Client: What is the target, and where does the binder sit?

Consultant: It is a DUF4224 domain-containing protein from Acidobacteriota, possibly just one domain of it. The site combines a loop with a neighbouring helix. All structures and binding changes here are computational predictions, not observations.

Client: The target sequence is: MPSELTEKKWAVLSERGCEARNLTHEDARYLVHKLGGEGRHGLCIVRNEVAERLTGPVVPADAPSVAAR

My starting nanobody, numbered sequentially along its chain, is: QVQLVESGGGLVQAGGSLRLSCAASRRNFRLLTVAWFRQAPGKEREFVAKISHDGDSTTYGDSVKGRFTISRDKGKNTVYLQMDSLKPEDTAVYYCAASHGRVDGDSADDFDYWGQGTQVTVSS

The two are predicted to dock like this:
Amino acid sequence: MPSELTEKKWAVLSERGCEARNLTHEDARYLVHKLGGEGRHGLCIVRNEVAERLTGPVVPADAPSVAAR
Amino acid sequence: QVQLVESGGGLVQAGGSLRLSCAASRRNFRLLTVAWFRQAPGKEREFVAKISHDGDSTTYGDSVKGRFTISRDKGKNTVYLQMDSLKPEDTAVYYCAASHGRVDGDSADDFDYWGQGTQVTVSS
Repeated sequence: MPSELTEKKWAVLSERGCEARNLTHEDARYLVHKLGGEGRHGLCIVRNEVAERLTGPVVPADAPSVAAR
Repeated sequence: QVQLVESGGGLVQAGGSLRLSCAASRRNFRLLTVAWFRQAPGKEREFVAKISHDGDSTTYGDSVKGRFTISRDKGKNTVYLQMDSLKPEDTAVYYCAASHGRVDGDSADDFDYWGQGTQVTVSS
């Protein structure tokens, strides 16, 4: 049962930016549930490419985070 | 609740190597940022290394850069810490820690879930 939702095309965003990317939709829903229960705000599930446009280019882990412009 | 289990600790001579493993009880481990911390007797817990949920981002403490490597197996809920060129100063209890989503800091307070710890002893 492959579908767009079972492919790793999804990212989770919050008020602080991209929480995770390359998730199945199921994993994204689970992550939203957990982050919401931990008090994170502004949670949404978007396609990976939308997350990149909203939060800017990918930044390596050893560099400071850059807020979306 | 995320339950973390460390393994791979032990006694090793200076200059030697060990590999630590951290696993979780459920598949949701792939949604967590995972880190290693260590604590020597009489010292505060020290950040060692951190890896993002997808394995693409890694960060290391200054005292271990170039000697330790954090990695994760994307098909499995396991994170590894390869420790090479070990020194007596690396002797500590090593803890696996994790949080959902991203973690921007390197402080113990930035992590929600903790393992029980595994002892690493480096003899001269």

What happens if I change its His100 to Asn, Gly101 to Pro and Arg102 to Asp, all in CDR3?

Consultant: His100 rests against the target's helical Leu31 and Lys34 and hydrogen-bonds to Glu38, while Gly101 grazes Glu19 and Leu31. Arg102 lies along the target's loop, close to the like charge of Arg16. Its backbone hydrogen-bonds to Arg16 and Glu19, and its side chain to the backbone of Arg16 and Cys18.

Predicted affinity decreases sharply, and no reliable pose emerges. Any of these substitutions could be responsible.

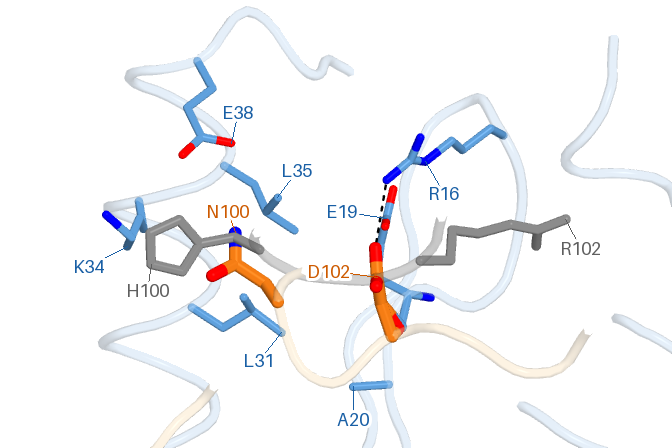
Binder Arg102 to Asp and His100 to Asn near target Arg16, Glu19, Leu31 and Glu38, with old side chains gray, new ones orange and target residues blue. Each close-up shows one of several predicted models, with close polar atoms joined by dashes; the description keeps to bonds found in a majority of the models.

Client: What about Arg102 to Ile with Asp109 to Gly?

Consultant: Arg102 holds the target's loop, whereas Asp109, also in CDR3, has no lasting contact. This step scores far below the starting design. The pose shifts, and although Ile102 keeps backbone hydrogen bonds to target Arg16 and Glu19, its hydrocarbon side chain cannot donate any. That loss is a likely cause.

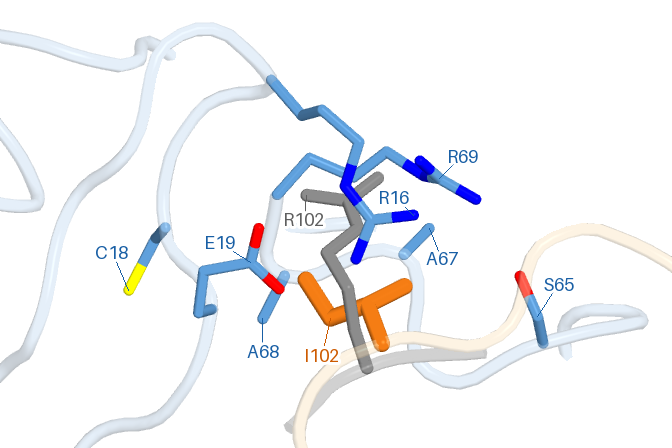
Binder Arg102 to Ile beside target Arg16, Cys18 and Glu19.

Client: And Asn28 to Thr, Arg30 to Asp and Arg102 to Pro?

Consultant: In CDR1, Asn28 touches and hydrogen-bonds to target Tyr30, and Arg30 forms a salt bridge with target Asp27. Arg102 grips the loop. The modelled interface deteriorates severely, leaving no trustworthy pose. Asp30 would face a like charge and proline lacks a backbone NH, so either could contribute.

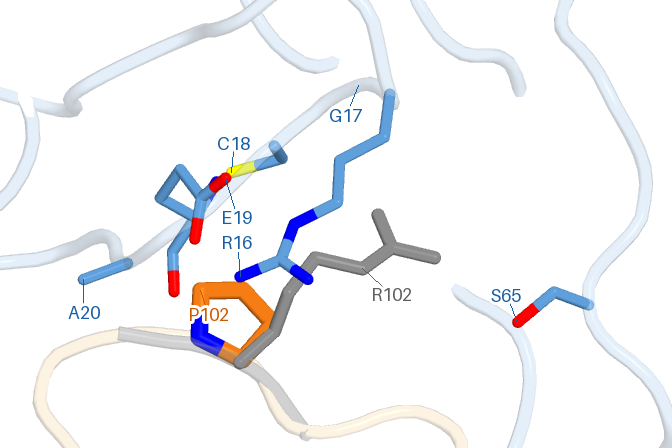
Binder Arg102 to Pro, overlaid on the earlier pose, near target Arg16, Cys18 and Glu19.

Client: Suppose I take Arg30 to Lys, Leu31 to Tyr and Arg102 to His.

Consultant: Arg30 pairs with target Asp27, and Arg102 with the loop. The binder's Leu31, in CDR1, nestles against target Leu23, Asp27 and Tyr30. The variant is a much poorer predicted binder and cannot be placed confidently. Lysine preserves the charge, so I suspect the bulky tyrosine or the shorter histidine.

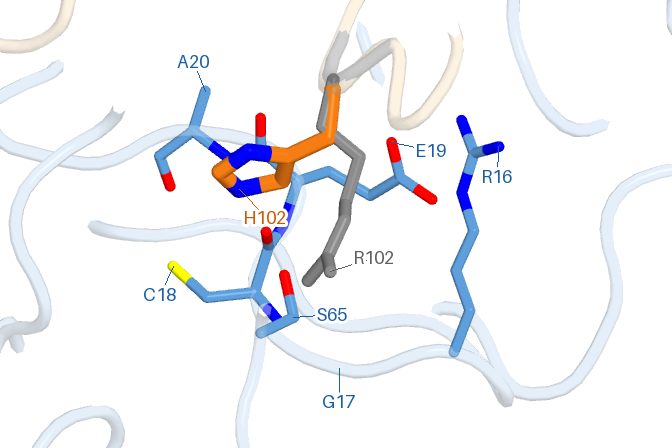
Binder Arg102 to His, overlaid on the earlier pose, near target Arg16, Cys18 and Glu19.

Client: How about Asn28 to Thr with Arg102 to Ile?

Consultant: These give up the side chains bonded to target Tyr30 and to the loop backbone. Predicted binding is greatly reduced, with no dependable pose. Ile102 has now failed in different company, which points toward the missing arginine.

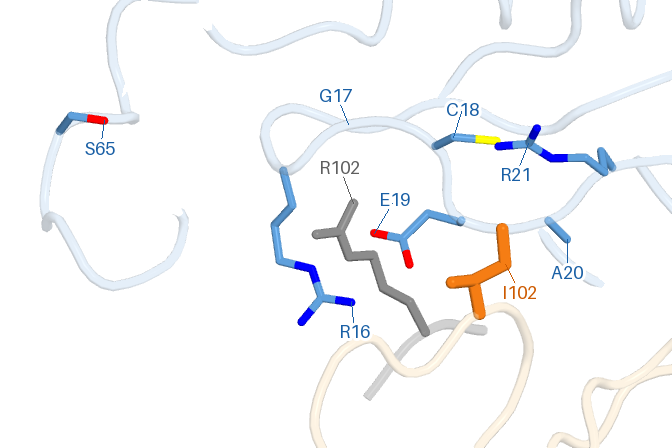
Binder Arg102 to Ile near target Arg16, Cys18, Glu19 and Ala20.

Client: And Asn28 to Thr with Asp56 to Tyr?

Consultant: Asn28 bonds to target Tyr30, and Asp56 in CDR2 forms a salt bridge with target Arg21. Predicted binding is essentially unchanged, so the starting design stays. Thr28 still touches Tyr30, and Tyr56 lies against Arg21. Either the lost polar contacts matter little or packing compensates.

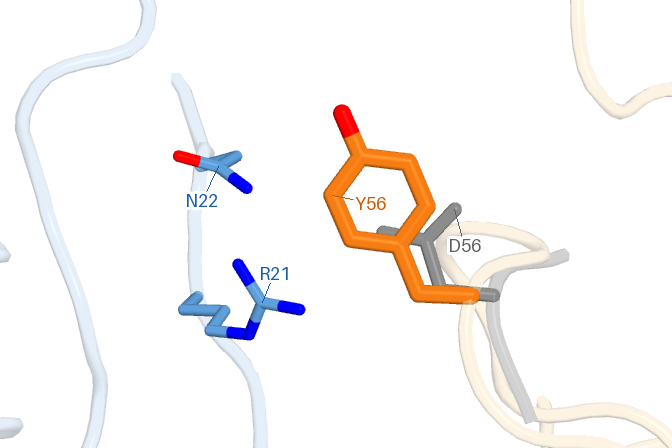
Binder Asp56 to Tyr beside target Arg21 and Asn22.

Client: What about Asp54 to Glu, His100 to Phe and Asp112 to Asn?

Consultant: Asp54 in CDR2 only brushes target Arg21 and Asn22. His100 meets target Leu31, Lys34 and Glu38, and Asp112 in CDR3 sits near the like charge of Glu38. Predicted affinity increases, making this the best design so far, and all three substitutions carry forward.

Glu54 reaches Asn22 with a hydrogen bond, Phe100 covers Tyr30, Leu31 and Lys34, and Asn112 hydrogen-bonds to Glu38. The binder's Leu31 also gains contact with the target's Leu31. More nonpolar packing and less repulsion plausibly help, though the effects cannot be separated.

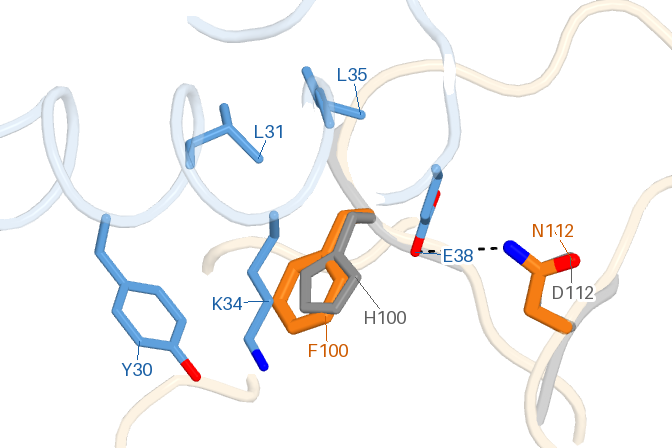
Binder His100 to Phe and Asp112 to Asn near target Tyr30, Leu31, Lys34 and Glu38.

Client: From there, what do Asp56 to Asn and Arg102 to Ala do?

Consultant: Asp56 pairs with target Arg21, and Arg102 bonds to the loop. The variant scores far below the best design so far and has no credible pose. Since an earlier step tolerates losing the Asp56 bridge, shortening Arg102 is the likelier cause.

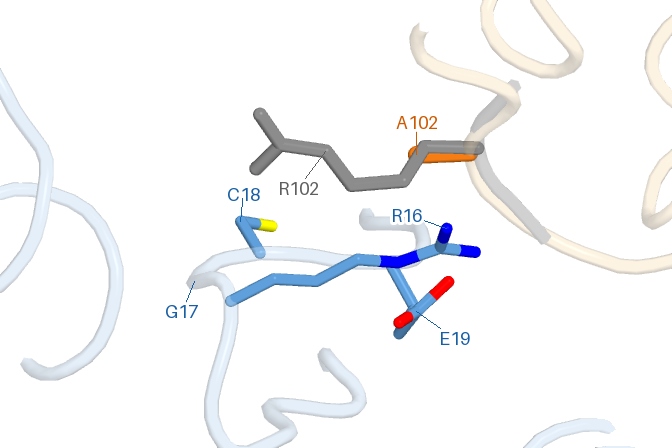
Binder Arg102 to Ala, overlaid on the earlier pose, near target Arg16, Cys18 and Glu19.

Client: And Leu31 to Ile, Phe100 to Trp and Tyr113 to His?

Consultant: Binder Leu31 and Phe100 share the target surface around Tyr30 and Leu31, while Tyr113 in CDR3 hydrogen-bonds to Glu38. The modelled interface deteriorates. Trp100 extends to target Leu35, but Ile31 loses Leu23 and His113 hardly reaches Glu38. The larger ring apparently does not make up for the other changes.

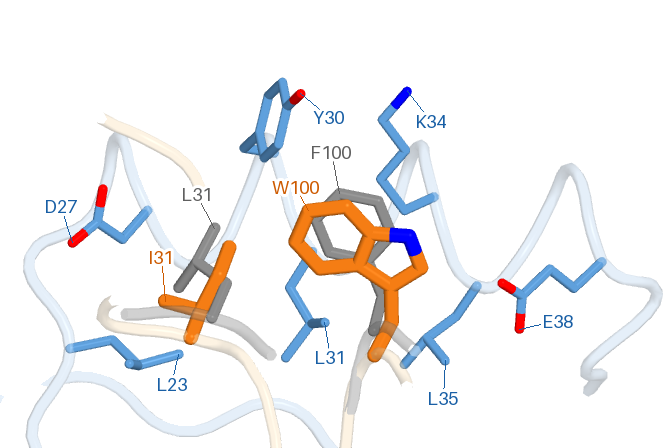
Binder Phe100 to Trp and Leu31 to Ile near target Leu23, Tyr30, Leu31 and Leu35.

Client: What of Glu54 to Arg, Phe100 to Gln and Arg102 to His?

Consultant: Glu54 bonds to target Asn22, Phe100 covers the helix and Arg102 holds the loop. Predicted affinity decreases steeply, and the pose becomes uncertain. Losing the aromatic ring and the loop contacts together may be too much, and Arg54 could also repel target Arg21.

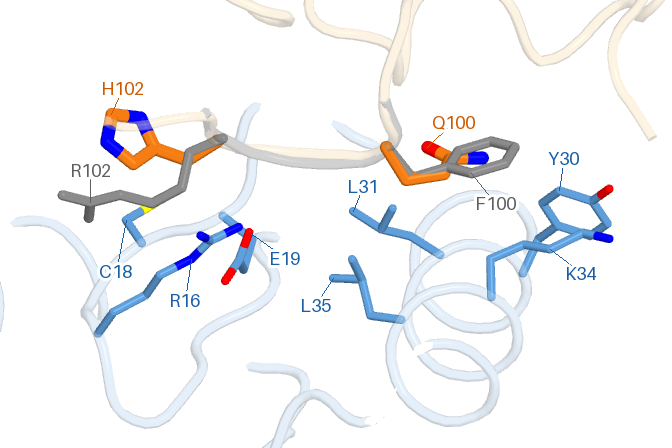
Binder Arg102 to His and Phe100 to Gln, overlaid on the earlier pose, near target Arg16, Glu19, Leu31 and Lys34.

Client: Consider Asn28 to Trp, Leu31 to Ile and Tyr113 to Arg.

Consultant: Asn28 and Tyr113 hydrogen-bond to target Tyr30 and Glu38 respectively, and binder Leu31 contacts target Leu23, Asp27, Tyr30 and Leu31. This scores level with the best design so far and is not kept. Trp28 leans on Lys34, Ile31 retains the leucine's partners and Arg113 forms a salt bridge with Glu38, while Phe100 loses Tyr30. Gains and losses may cancel.

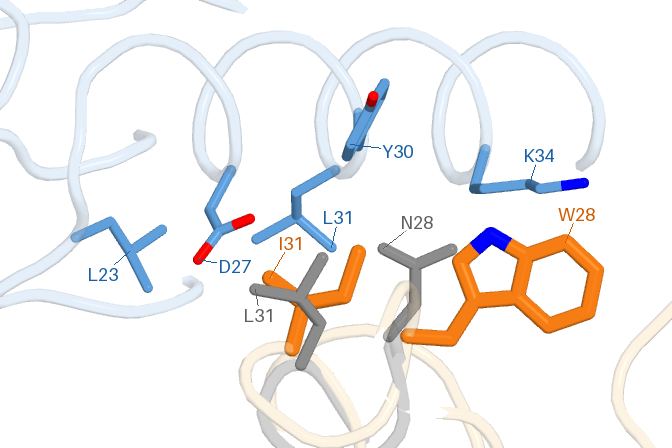
Binder Leu31 to Ile and Asn28 to Trp near target Leu23, Asp27, Tyr30 and Lys34.

Client: And Phe100 to Met with Tyr113 to Arg?

Consultant: Phe100 spans target Tyr30, Leu31 and Lys34, and Tyr113 bonds to Glu38. The result is a poorer predicted binder. Arg113 again bridges to Glu38, but Met100 touches only target Leu31, which the binder's Leu31 no longer reaches. A flexible chain probably covers this surface less well than a flat ring.

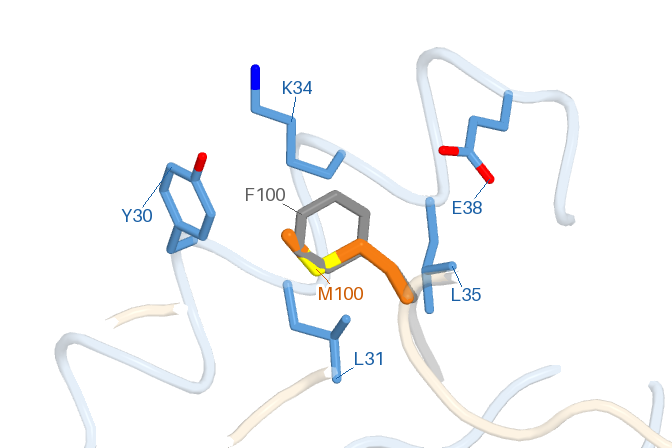
Binder Phe100 to Met near target Tyr30, Leu31 and Lys34.

Client: What about Asp56 to Glu, Gly101 to Glu and Arg102 to Leu?

Consultant: Asp56 pairs with target Arg21, Gly101 skims Glu19 and Leu31, and Arg102 bonds to the loop. Predicted binding is drastically reduced, without a convincing pose. Leucine cannot supply arginine's side-chain hydrogen bonds, and Glu101 may put unwelcome charge near target Glu19.

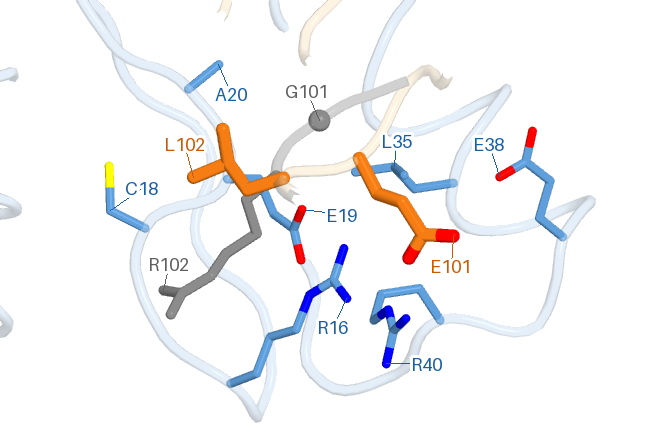
Binder Arg102 to Leu and Gly101 to Glu, overlaid on the earlier pose, near target Arg16, Glu19 and Glu38.

Client: How do Arg30 to Lys and Arg102 to Phe fare?

Consultant: Arg30 bridges to target Asp27, and Arg102 engages Arg16, Cys18 and Glu19. The modelled interface deteriorates greatly. Lys30 preserves the salt bridge, but Phe102 keeps only Glu19, and binder Tyr113 loses its bond to Glu38. With the position 30 contacts intact, Arg102's hold on the loop looks like the decisive loss.

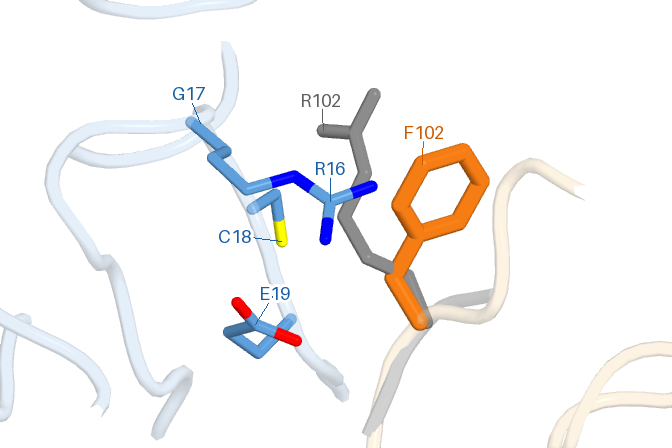
Binder Arg102 to Phe beside target Arg16, Cys18 and Glu19.

Client: And Leu31 to Tyr with Asp56 to Lys?

Consultant: Binder Leu31 fits against target Leu23 and the helix, while Asp56 pairs with Arg21. Predicted affinity decreases heavily. Tyr31 gains a hydrogen bond to Asp27 but loses target Leu23 and Leu31, and Lys56 finds no stable partner. Binder His53, Glu54 and Phe100 also shed contacts. Tyrosine's bulk, or repulsion between Lys56 and Arg21, may unseat the binder.

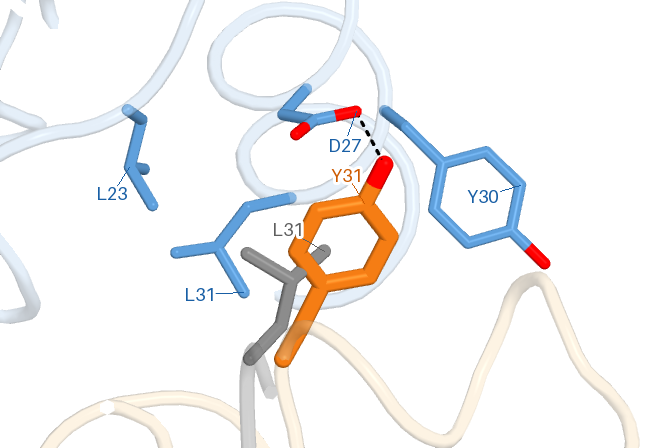
Binder Leu31 to Tyr near target Leu23, Asp27, Tyr30 and Leu31.

Client: Suppose I change Glu54 to Gly, Gly101 to Asn and Tyr113 to Phe.

Consultant: Glu54 and Tyr113 hydrogen-bond to target Asn22 and Glu38, and Gly101 lightly touches Glu19 and Leu31. The variant scores far below the best design so far, with no reliable placement. Neither Gly54 nor Phe113 can make those side-chain bonds, and position 101 may need glycine's small size or flexibility.

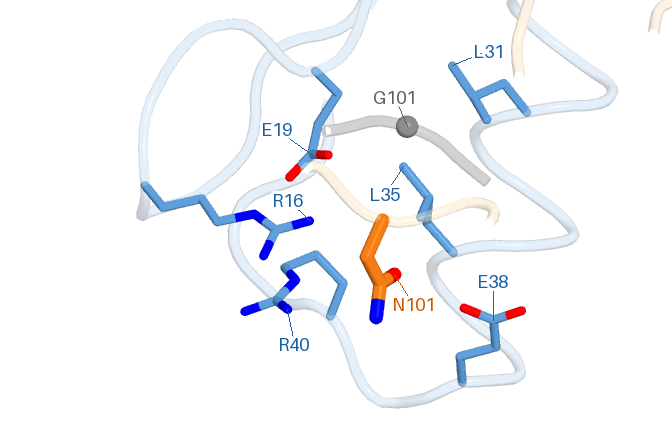
Binder Gly101 to Asn, overlaid on the earlier pose, near target Glu19, Leu31 and Leu35.

Client: What about His53 to Trp with Asp104 to Glu?

Consultant: His53 in CDR2 rests on target Ala20 and Arg21 and hydrogen-bonds to the Arg21 backbone. Asp104 in CDR3 just grazes Arg16. This is a far poorer predicted binder. Trp53 bonds to the Glu19 backbone instead and reaches Leu23, while Glu104 has no lasting contact. The binder also loses Glu54's packing on Asn22, Asp56's salt bridge and Arg102's bond to Cys18, suggesting that the large ring displaces its neighbours.

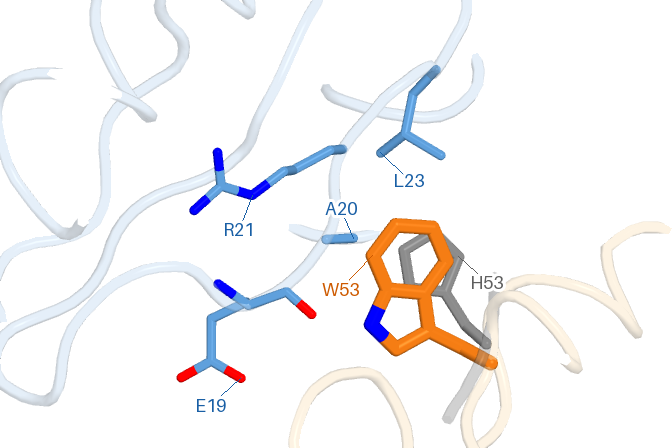
Binder His53 to Trp near target Glu19, Ala20, Arg21 and Leu23.

Client: And Leu31 to Val with Glu54 to Asp?

Consultant: Binder Leu31 contacts target Leu23, Asp27, Tyr30 and Leu31, and Glu54 touches and bonds to Asn22. Predicted binding is improved, and both substitutions are kept. Val31 retains the helix contacts without Leu23, and the restored Asp54 hydrogen-bonds to Asn22.

However, Asp56 loses its salt bridge, Phe100 loses target Tyr30, and framework Lys74 approaches the like charge of target Lys8. Shorter side chains may seat more comfortably, but the contacts do not explain the gain.

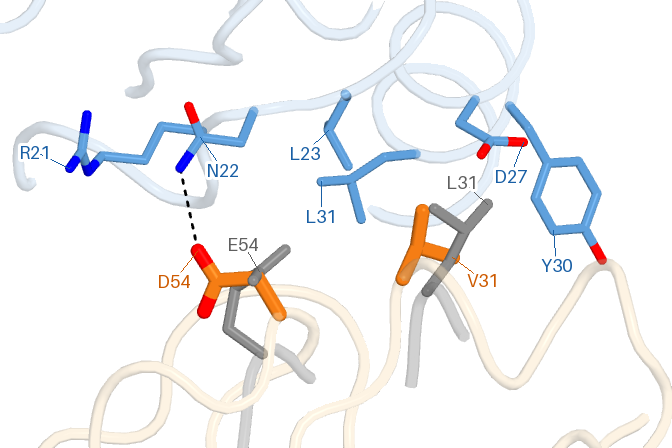
Binder Leu31 to Val and Glu54 to Asp near target Asn22, Asp27, Tyr30 and Leu31.

Client: Which design is best overall?

Consultant: That one, which differs from the start by Leu31 to Val, His100 to Phe and Asp112 to Asn. It is a far better predicted binder than the starting design, with a confidently modelled interface.

Its sequence is: QVQLVESGGGLVQAGGSLRLSCAASRRNFRVLTVAWFRQAPGKEREFVAKISHDGDSTTYGDSVKGRFTISRDKGKNTVYLQMDSLKPEDTAVYYCAASFGRVDGDSADDFNYWGQGTQVTVSS

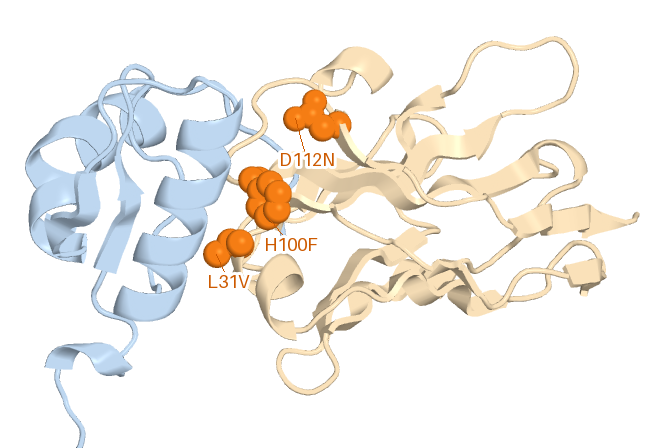
The final complex, with the target pale blue, the binder pale orange and side chains that differ from the start as orange spheres.

Client: So what does this target want from a binder?

Consultant: The predictions most consistently favor Arg102, hydrogen-bonded to the target's loop backbone at Arg16, Cys18 and Glu19. Every variant replacing it fares much worse, though each carries other substitutions too. Along the loop they also favor His53 against target Ala20 and Arg21, with Asp54 bonding to Asn22.

On the helix, they favor compact, nonpolar Val31 and aromatic Phe100 around the target's Leu31, a positive residue at 30 facing Asp27, and a donor such as Tyr113 for Glu38, with neutral Asn112 nearby. The binder's Arg27, never varied, pairs with target Glu26. Binder positions 28 and 56 look more forgiving.

With the caution that substitutions come in groups, the predictions argue against large rings at binder positions 31 and 53, lysine at 56, and replacing Gly101 or Arg102.